Engineer: The target is the DNA repair and recombination protein RadB from Methanococcus maripaludis.

Target sequence: MLEELLNGNIEKKTITQIYGPPGVGKTNICILSMLKAIENGKNVVYIDTEGSLSIERIKQLSEQDSDELLKSIIIYEPSSFEEQSEALEKIFFLENIGLIVIDGIVSLYRLELCDNINENTKLNRMLGKQISNLLKVARMKNSGILITNQVKDSINGIEPAGGRLLEYWSKSIIKLEKTESIRKLTLEKHRHAKEGENLRFRIVQNGLEIINKSYQ

Starting minibinder: MEVKRFRLSEDAQTIYALVHDDDGKPLFAKAKVKNLEDLQTREDAQAFLEEKLREGEISITLPLRR

A model of the two together, with the target as the first chain:
Amino acid sequence: MLEELLNGNIEKKTITQIYGPPGVGKTNICILSMLKAIENGKNVVYIDTEGSLSIERIKQLSEQDSDELLKSIIIYEPSSFEEQSEALEKIFFLENIGLIVIDGIVSLYRLELCDNINENTKLNRMLGKQISNLLKVARMKNSGILITNQVKDSINGIEPAGGRLLEYWSKSIIKLEKTESIRKLTLEKHRHAKEGENLRFRIVQNGLEIINKSYQ
Amino acid sequence: MEVKRFRLSEDAQTIYALVHDDDGKPLFAKAKVKNLEDLQTREDAQAFLEEKLREGEISITLPLRR
Repeated sequence: MLEELLNGNIEKKTITQIYGPPGVGKTNICILSMLKAIENGKNVVYIDTEGSLSIERIKQLSEQDSDELLKSIIIYEPSSFEEQSEALEKIFFLENIGLIVIDGIVSLYRLELCDNINENTKLNRMLGKQISNLLKVARMKNSGILITNQVKDSINGIEPAGGRLLEYWSKSIIKLEKTESIRKLTLEKHRHAKEGENLRFRIVQNGLEIINKSYQ
Repeated sequence: MEVKRFRLSEDAQTIYALVHDDDGKPLFAKAKVKNLEDLQTREDAQAFLEEKLREGEISITLPLRR
């Protein structure tokens, strides 16, 4: 499971979620997944809400250093959660999509939360519609969905409503942690879950270097 | 404006369409729908969206293209 993820293999027609702190490697995994889809002859949609995607990093991780690779990637940077929602509607009209990446799926949602309960209710409905649309488009296009999240557990273990909704609809949830230069992937949720399955790796200039496999 | 494809939202209150302008440039159209049964064919969507364009009750943006 986790080794396939580090090779860029994303399960089709379902949501794979990776979460962890900034700089842990979430965007690197997103890029590897895009490159795998392009290698398989598919186009990719990348919704970048945090401005973390780097063309230089894509070139470093790719064996191709050409503009031809970038023709297969549709990068969109929404300025609002509503623009993010509309972008997902536009995907239905695209051809040959093998992977949809939402990097920071609740980042704009969280920024727009306020003290007005009616406005927050509308935002929560919009998140539910985005998740529904993602699953529909993935089934129609036989594509994978990869979402990233920086959500930390609250002090009391309570997550925002968006976090619980994403947890319910994600088939796979992978936690990323870091200690100095070492990163650790942990499989937290899967239909046939094996708690404690984990993999350690380093981020290097041309990819991810697996260090040791461990079962806990 | 030429409607190439359209779809209705699940609640049937919004129409989304891929359209081409007079130069063949692809655009994305969005408008609210009040009566579902009037939108069965591409020709129905064409007439509907042309009316919404004249009324200024249409959103036109770029599609997700490179």

Analyst: All structures and binding effects here are computed, and would need experiments to confirm them.

Engineer: Round 1 puts R5Q+S59T+T61S+L64R into the binder. R5 contacts target F93, S59 grazes target E86, T61 hydrogen-bonds to target K90, and L64 rests against target Y76, A87, K90 and L94. Is predicted binding tighter or looser?

Analyst: Looser, so the start remains the working design. Q5 loses a hydrogen bond to the target's F93 backbone, T59 has no lasting contact, S61 keeps its bond, and R64 lies against target I74 instead. Contacts gained elsewhere apparently don't compensate, but no single substitution can be blamed.

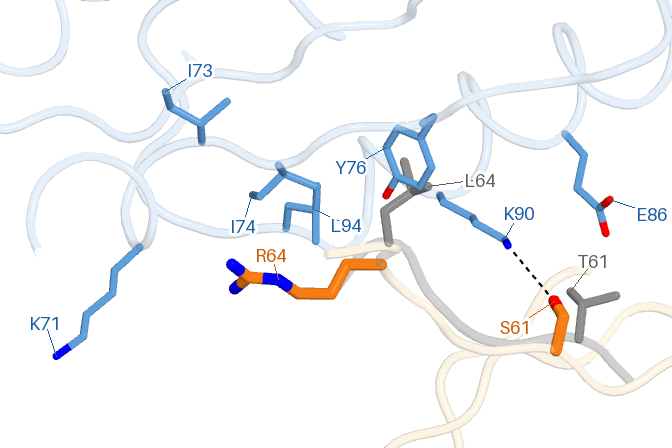
Binder L64R and T61S with target I74, Y76, K90 and L94, showing old side chains in gray, new ones in orange and target residues in blue. In every panel, a dashed line is a polar contact in that particular model; the description keeps to bonds found in a majority of the models.

Engineer: Round 2 is T14K+P63L. T14, on strand 2, has no stable contact, and loop residue P63 just brushes target K90. Say whether this raises predicted binding.

Analyst: It does, and both are carried forward. L63 nestles against target K90, F93 and L94, and its backbone hydrogen-bonds to target Y76, though binder L64 loses several contacts. K14 only skims target E82. Leucine plausibly covers the hydrophobic patch better than proline, but neither substitution appears alone.

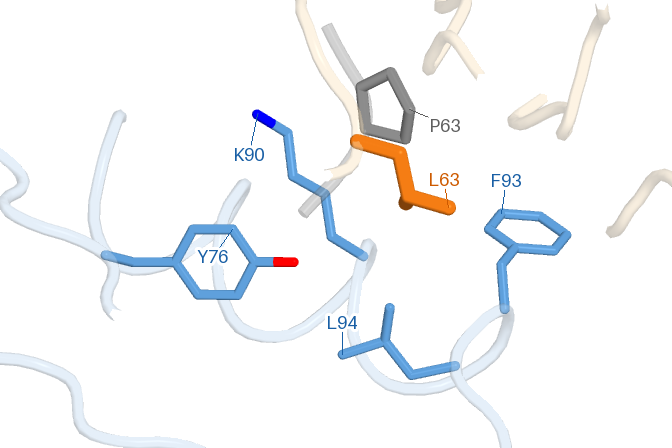
Binder P63L with target Y76, K90, F93 and L94.

Engineer: Round 3 is R65N, in the same loop, where arginine lightly touches target I75, Y76 and E77. Is the binder likely to become stickier?

Analyst: Yes, it is predicted to be stickier, and N65 stays. It hydrogen-bonds to the backbone of target I75, while binder R5 gains a salt bridge to target E95. The short amide probably meets that backbone more readily than a long arginine does.

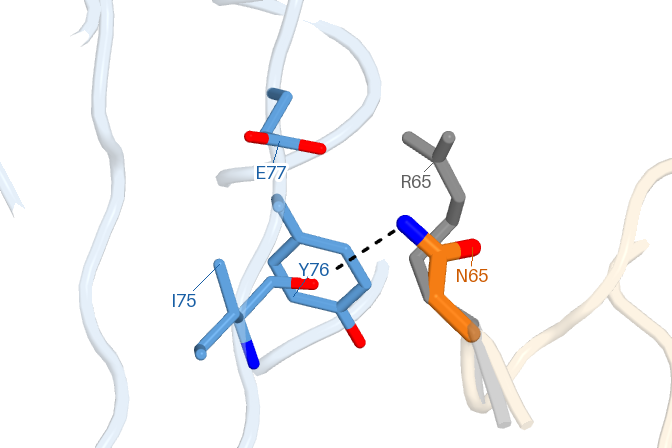
Binder R65N with target I75, Y76 and E77.

Engineer: Round 4 is Y16L+R42L. Y16, on strand 2, lies against target E89 and F93, while R42, on the helix, has no lasting contact. Sort it: stronger binder, weaker binder, or no change.

Analyst: A far weaker binder in the prediction, with no reliable bound arrangement. I suspect the lost aromatic ring, since only Y16 sits at the interface.

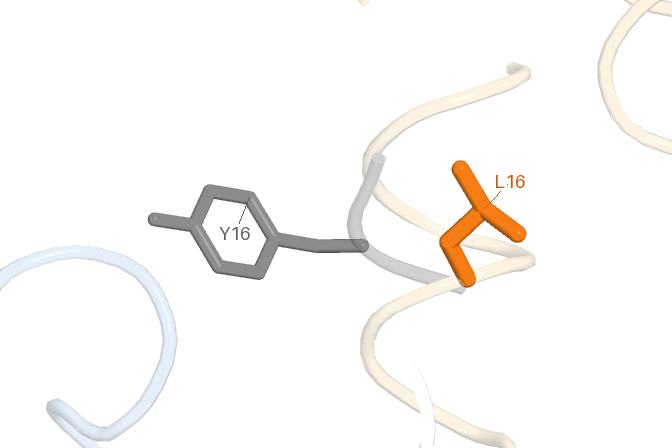
Y16L, with the old binder superimposed on the new pose.

Engineer: Round 5 is R5Q alone, on strand 1. R5 leans on target F93, hydrogen-bonds to its backbone and pairs with target E95. For binding, an upgrade or a downgrade?

Analyst: Neither; a predicted sideways move, so R5 stays. Glutamine keeps the packing against target F93 and loses both polar contacts. They seem to add little, perhaps because water competes for them.

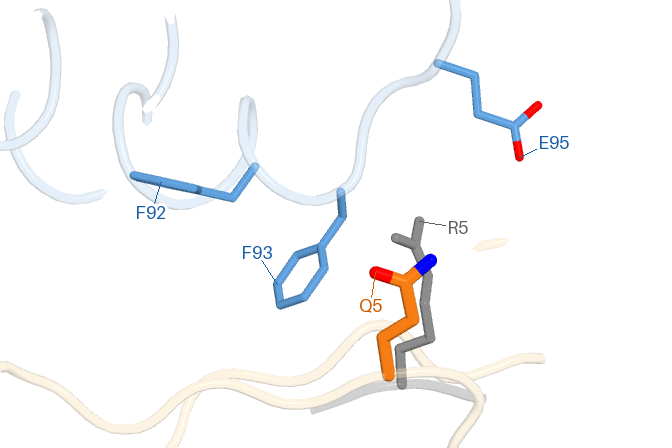
Binder R5Q with target F92, F93 and E95.

Engineer: Round 6 is R5Q+Y16L, replacing two residues that touch target F93. True or false: it is expected to bind less tightly than the working design.

Analyst: True, far less tightly, and no trustworthy complex is predicted. Because R5Q alone changes little, this points to Y16L. Leucine probably cannot replace tyrosine's broad, flat surface.

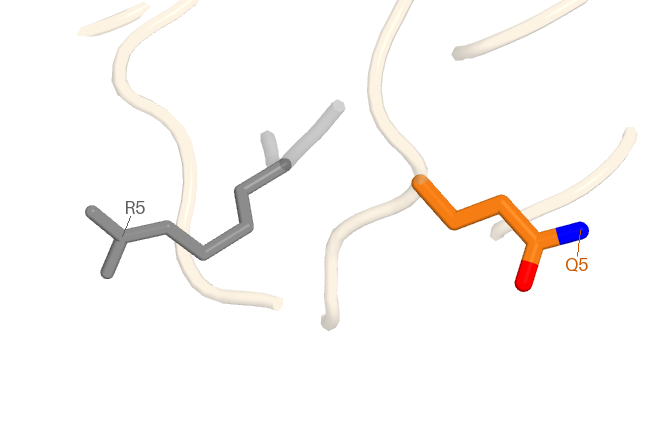
R5Q, with the old binder overlaid on the new pose.

Engineer: Round 7 is Y16W, again replacing the tyrosine beside target E89 and F93. Tighter or looser?

Analyst: Neither, really, as modelled, and Y16 stays. Tryptophan covers the same target residues. Taken with the leucine variants, that suggests an aromatic face matters more than the hydroxyl.

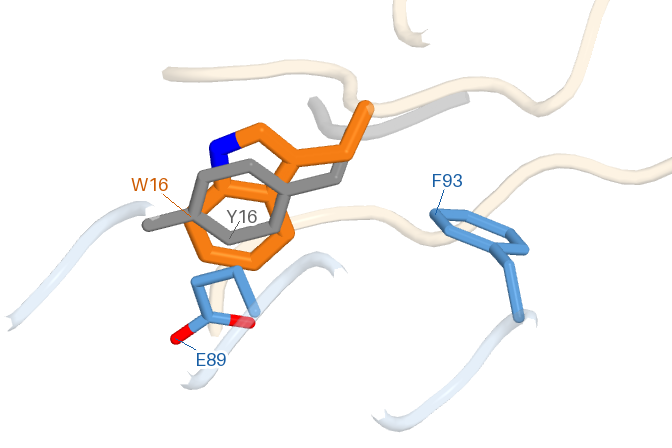
Binder Y16W with target E89 and F93.

Engineer: Round 8 is S9R+K30R+A45V+R54K. K30, on strand 3, forms salt bridges with target E82 and E86; the others have no consistent contact. Say whether this raises binding.

Analyst: It doesn't; it lowers predicted binding. R30 keeps only the bridge to target E86, and binder R5 loses its bridge to target E95. R9 pairs with target E89 and binder D11 meets target K129, while V45 and K54 remain unengaged. The lost bridges may contribute, but the effects can't be separated.

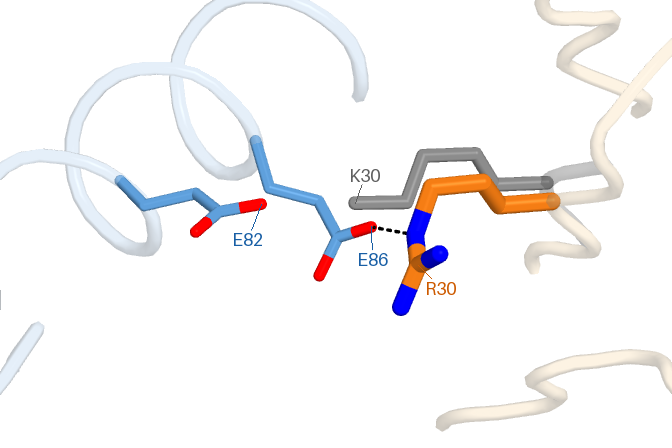
Binder K30R with target E82 and E86.

Engineer: Round 9 is R7F, on strand 1. R7 lies across target F92 and F93, close to the like charge of target K136. Is phenylalanine likely to make the binder stickier?

Analyst: No, it is predicted to be far less sticky. The binder's placement becomes too uncertain for contacts to explain why. Perhaps a rigid ring cannot fit where a flexible chain does.

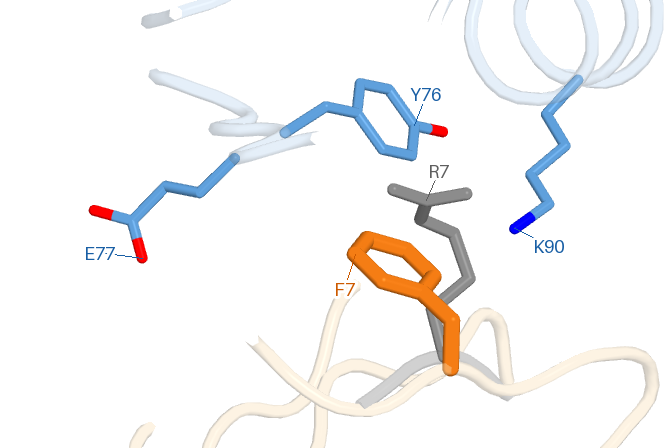
R7F with target Y76, E77 and K90, the old binder laid onto the new pose.

Engineer: Round 10 is R7K, at that same spot over target F92 and F93. Which bin: stronger, weaker, or no change?

Analyst: No change is predicted, so R7 stays. Lysine reaches both rings and forms a salt bridge with target E89, although binder R5 loses its hydrogen bond to target F93. One long, positive side chain seems able to stand in for another.

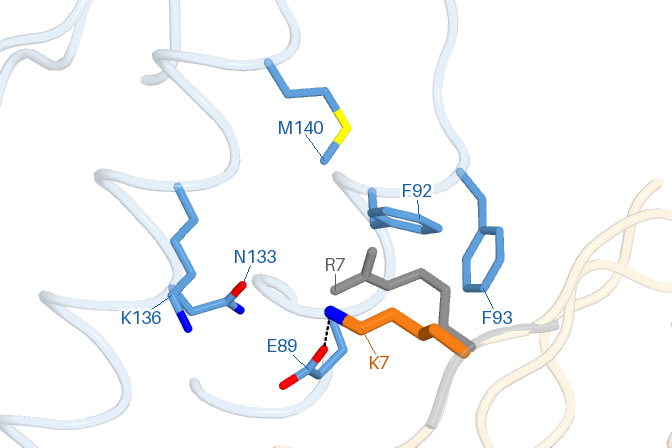
Binder R7K with target E89, F92, F93 and K136.

Engineer: Round 11 is K14H+R66H. K14 grazes target E82, and the terminal R66 hydrogen-bonds to the backbone of target K71. Upgrade or downgrade?

Analyst: A predicted downgrade. H14 holds no steady contact, H66 rests on target K71 and I74 without the hydrogen bond, and binder K30 loses its bridge to target E86. Histidine is shorter and mostly uncharged, which could matter at either position.

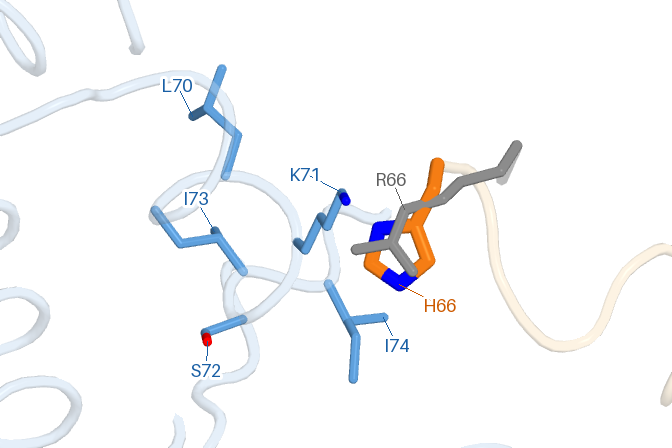
Binder R66H with target L70, K71, S72, I73 and I74.

Engineer: Round 12 is R5Q+Y16L+L53K+L64I. R5 contacts target F93 and E95, Y16 covers target E89 and F93, L64 touches target I74, and helix residue L53 has no regular partner. True or false: this binds less tightly than the working design.

Analyst: True; computed binding is much weaker, with no dependable pose. Y16L is again the likeliest cause, since every variant carrying it fares this way.

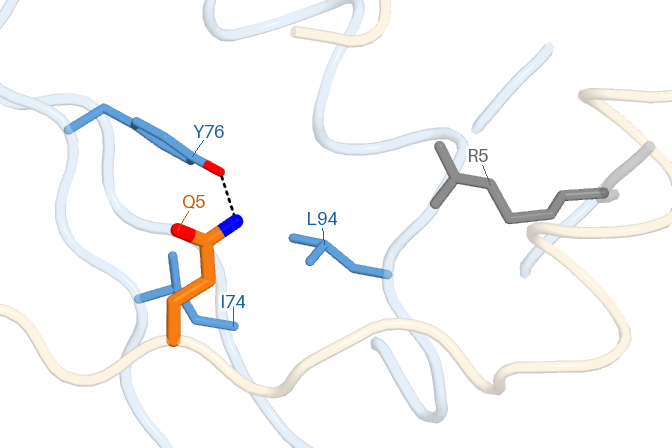
R5Q with target I74, Y76 and L94, the old binder superimposed on the new pose.

Engineer: Round 13 is R7I, replacing the arginine that spans target F92 and F93. Tighter or looser?

Analyst: Looser, by prediction. I7 touches only target F92, although binder Y16 and K30 gain polar contacts with target E89. Since lysine is tolerated and phenylalanine is not, position 7 probably needs flexible reach, positive charge or both.

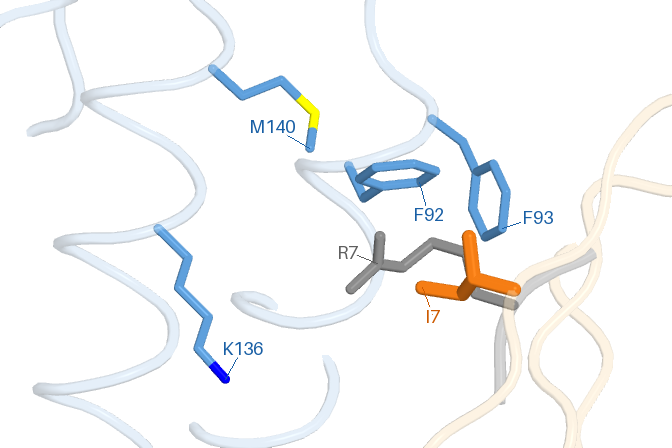
Binder R7I with target F92, F93, K136 and M140.

Engineer: Round 14 is F28P+R66W. F28, on strand 3, sits against target E86, E89, K90 and F93, and R66 bonds to the target's K71 backbone. Say whether this raises binding.

Analyst: It doesn't; predicted binding falls sharply, leaving no credible complex. Proline removes a central ring and lacks the backbone NH used in strand pairing, so it probably disrupts the sheet. R66W may contribute too.

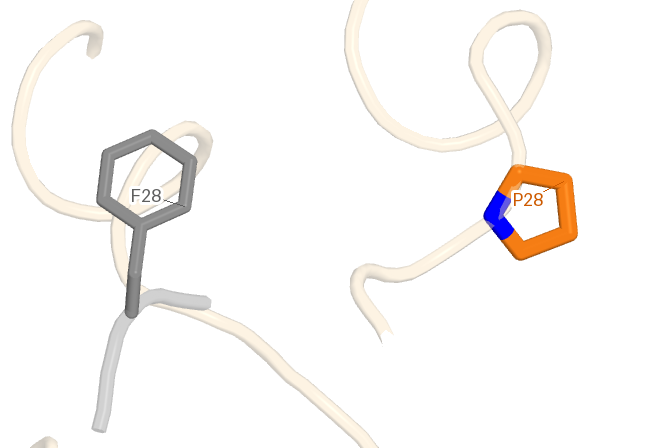
F28P, with the old binder overlaid on the new pose.

Engineer: Round 15 is R5Q+S9D+A12E+L64I. R5 contacts target F93 and E95, L64 touches target I74, and S9 and A12 have no lasting contacts. Likely to be stickier?

Analyst: Yes, stickier as modelled, and this becomes the working design. D9 forms a salt bridge with target K129 despite the nearby negative charge of target E89, and E12 brushes the same lysine. I64 reaches target L94 as well as I74, and Q5 still rests on target F93. Charge matching, added packing or both could explain the gain.

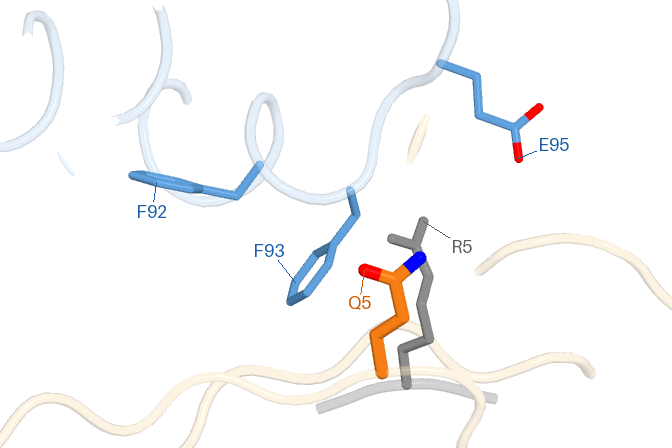
Binder R5Q with target F92, F93 and E95.

Engineer: Round 16 is K30H, where lysine now pairs with target E86. Stronger binder, weaker binder, or no change?

Analyst: No change in predicted binding, so K30 stays. Histidine lies against target E86 and hydrogen-bonds to it, which may offset the lost charge pairing. Binder K14 also loses a bridge to target E82, and binder F28 its contact with target E86, at little apparent cost.

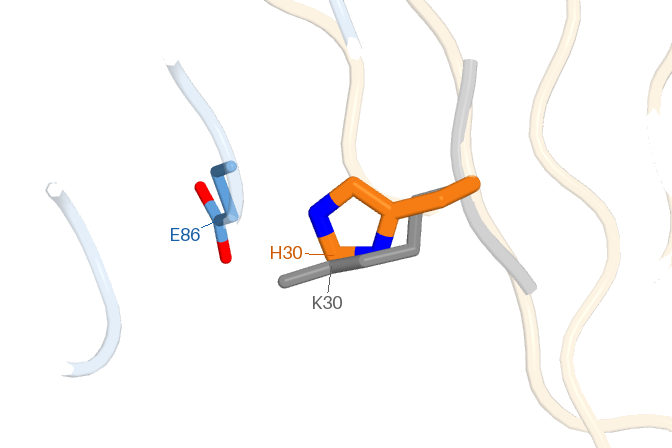
Binder K30H with target E86.

Engineer: Which design is best overall?

Analyst: The one from round 15, carrying R5Q+S9D+A12E+T14K+P63L+L64I+R65N. It is predicted to bind far better than the start, with a confidently modelled interface.

Final sequence: MEVKQFRLDEDEQKIYALVHDDDGKPLFAKAKVKNLEDLQTREDAQAFLEEKLREGEISITLLINR

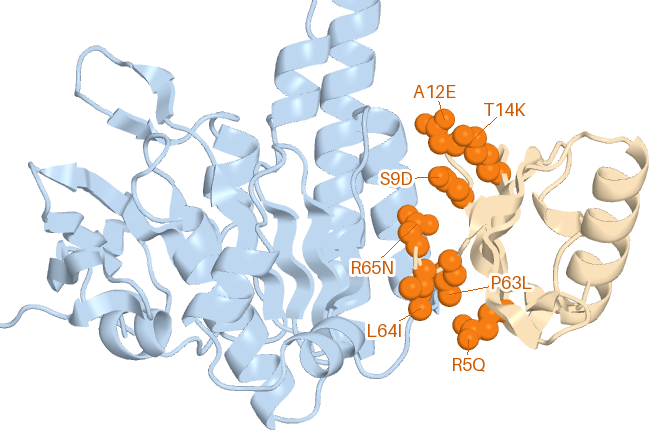
The whole final complex, with the target in pale blue, the binder in pale orange and side chains that differ from the start as orange spheres.

Engineer: What does this target want from a binder?

Analyst: The predictions favor surrounding target F93, here with binder Q5, R7, Y16, L18, F28 and L63. Position 16 suits tyrosine or tryptophan, position 7 suits arginine or lysine, and F28 is probably best kept. Position 5 accepts arginine or glutamine.

Toward the binder's C-terminus, they favor hydrophobic side chains at 63 and 64 against target L94 and its neighbors, asparagine at 65, and hydrogen bonds to target K90, Y76 and the K71 backbone. Around the edge, the best design matches charges: binder D9 and D11 face target K129, while binder K14 and K30 face target E82 and E86, with histidine tolerated at 30.

Avoid leucine at 16 and phenylalanine or isoleucine at 7. Proline at 28 and the histidine pair at 14 and 66 also look unfavorable, though that evidence comes only from combined substitutions.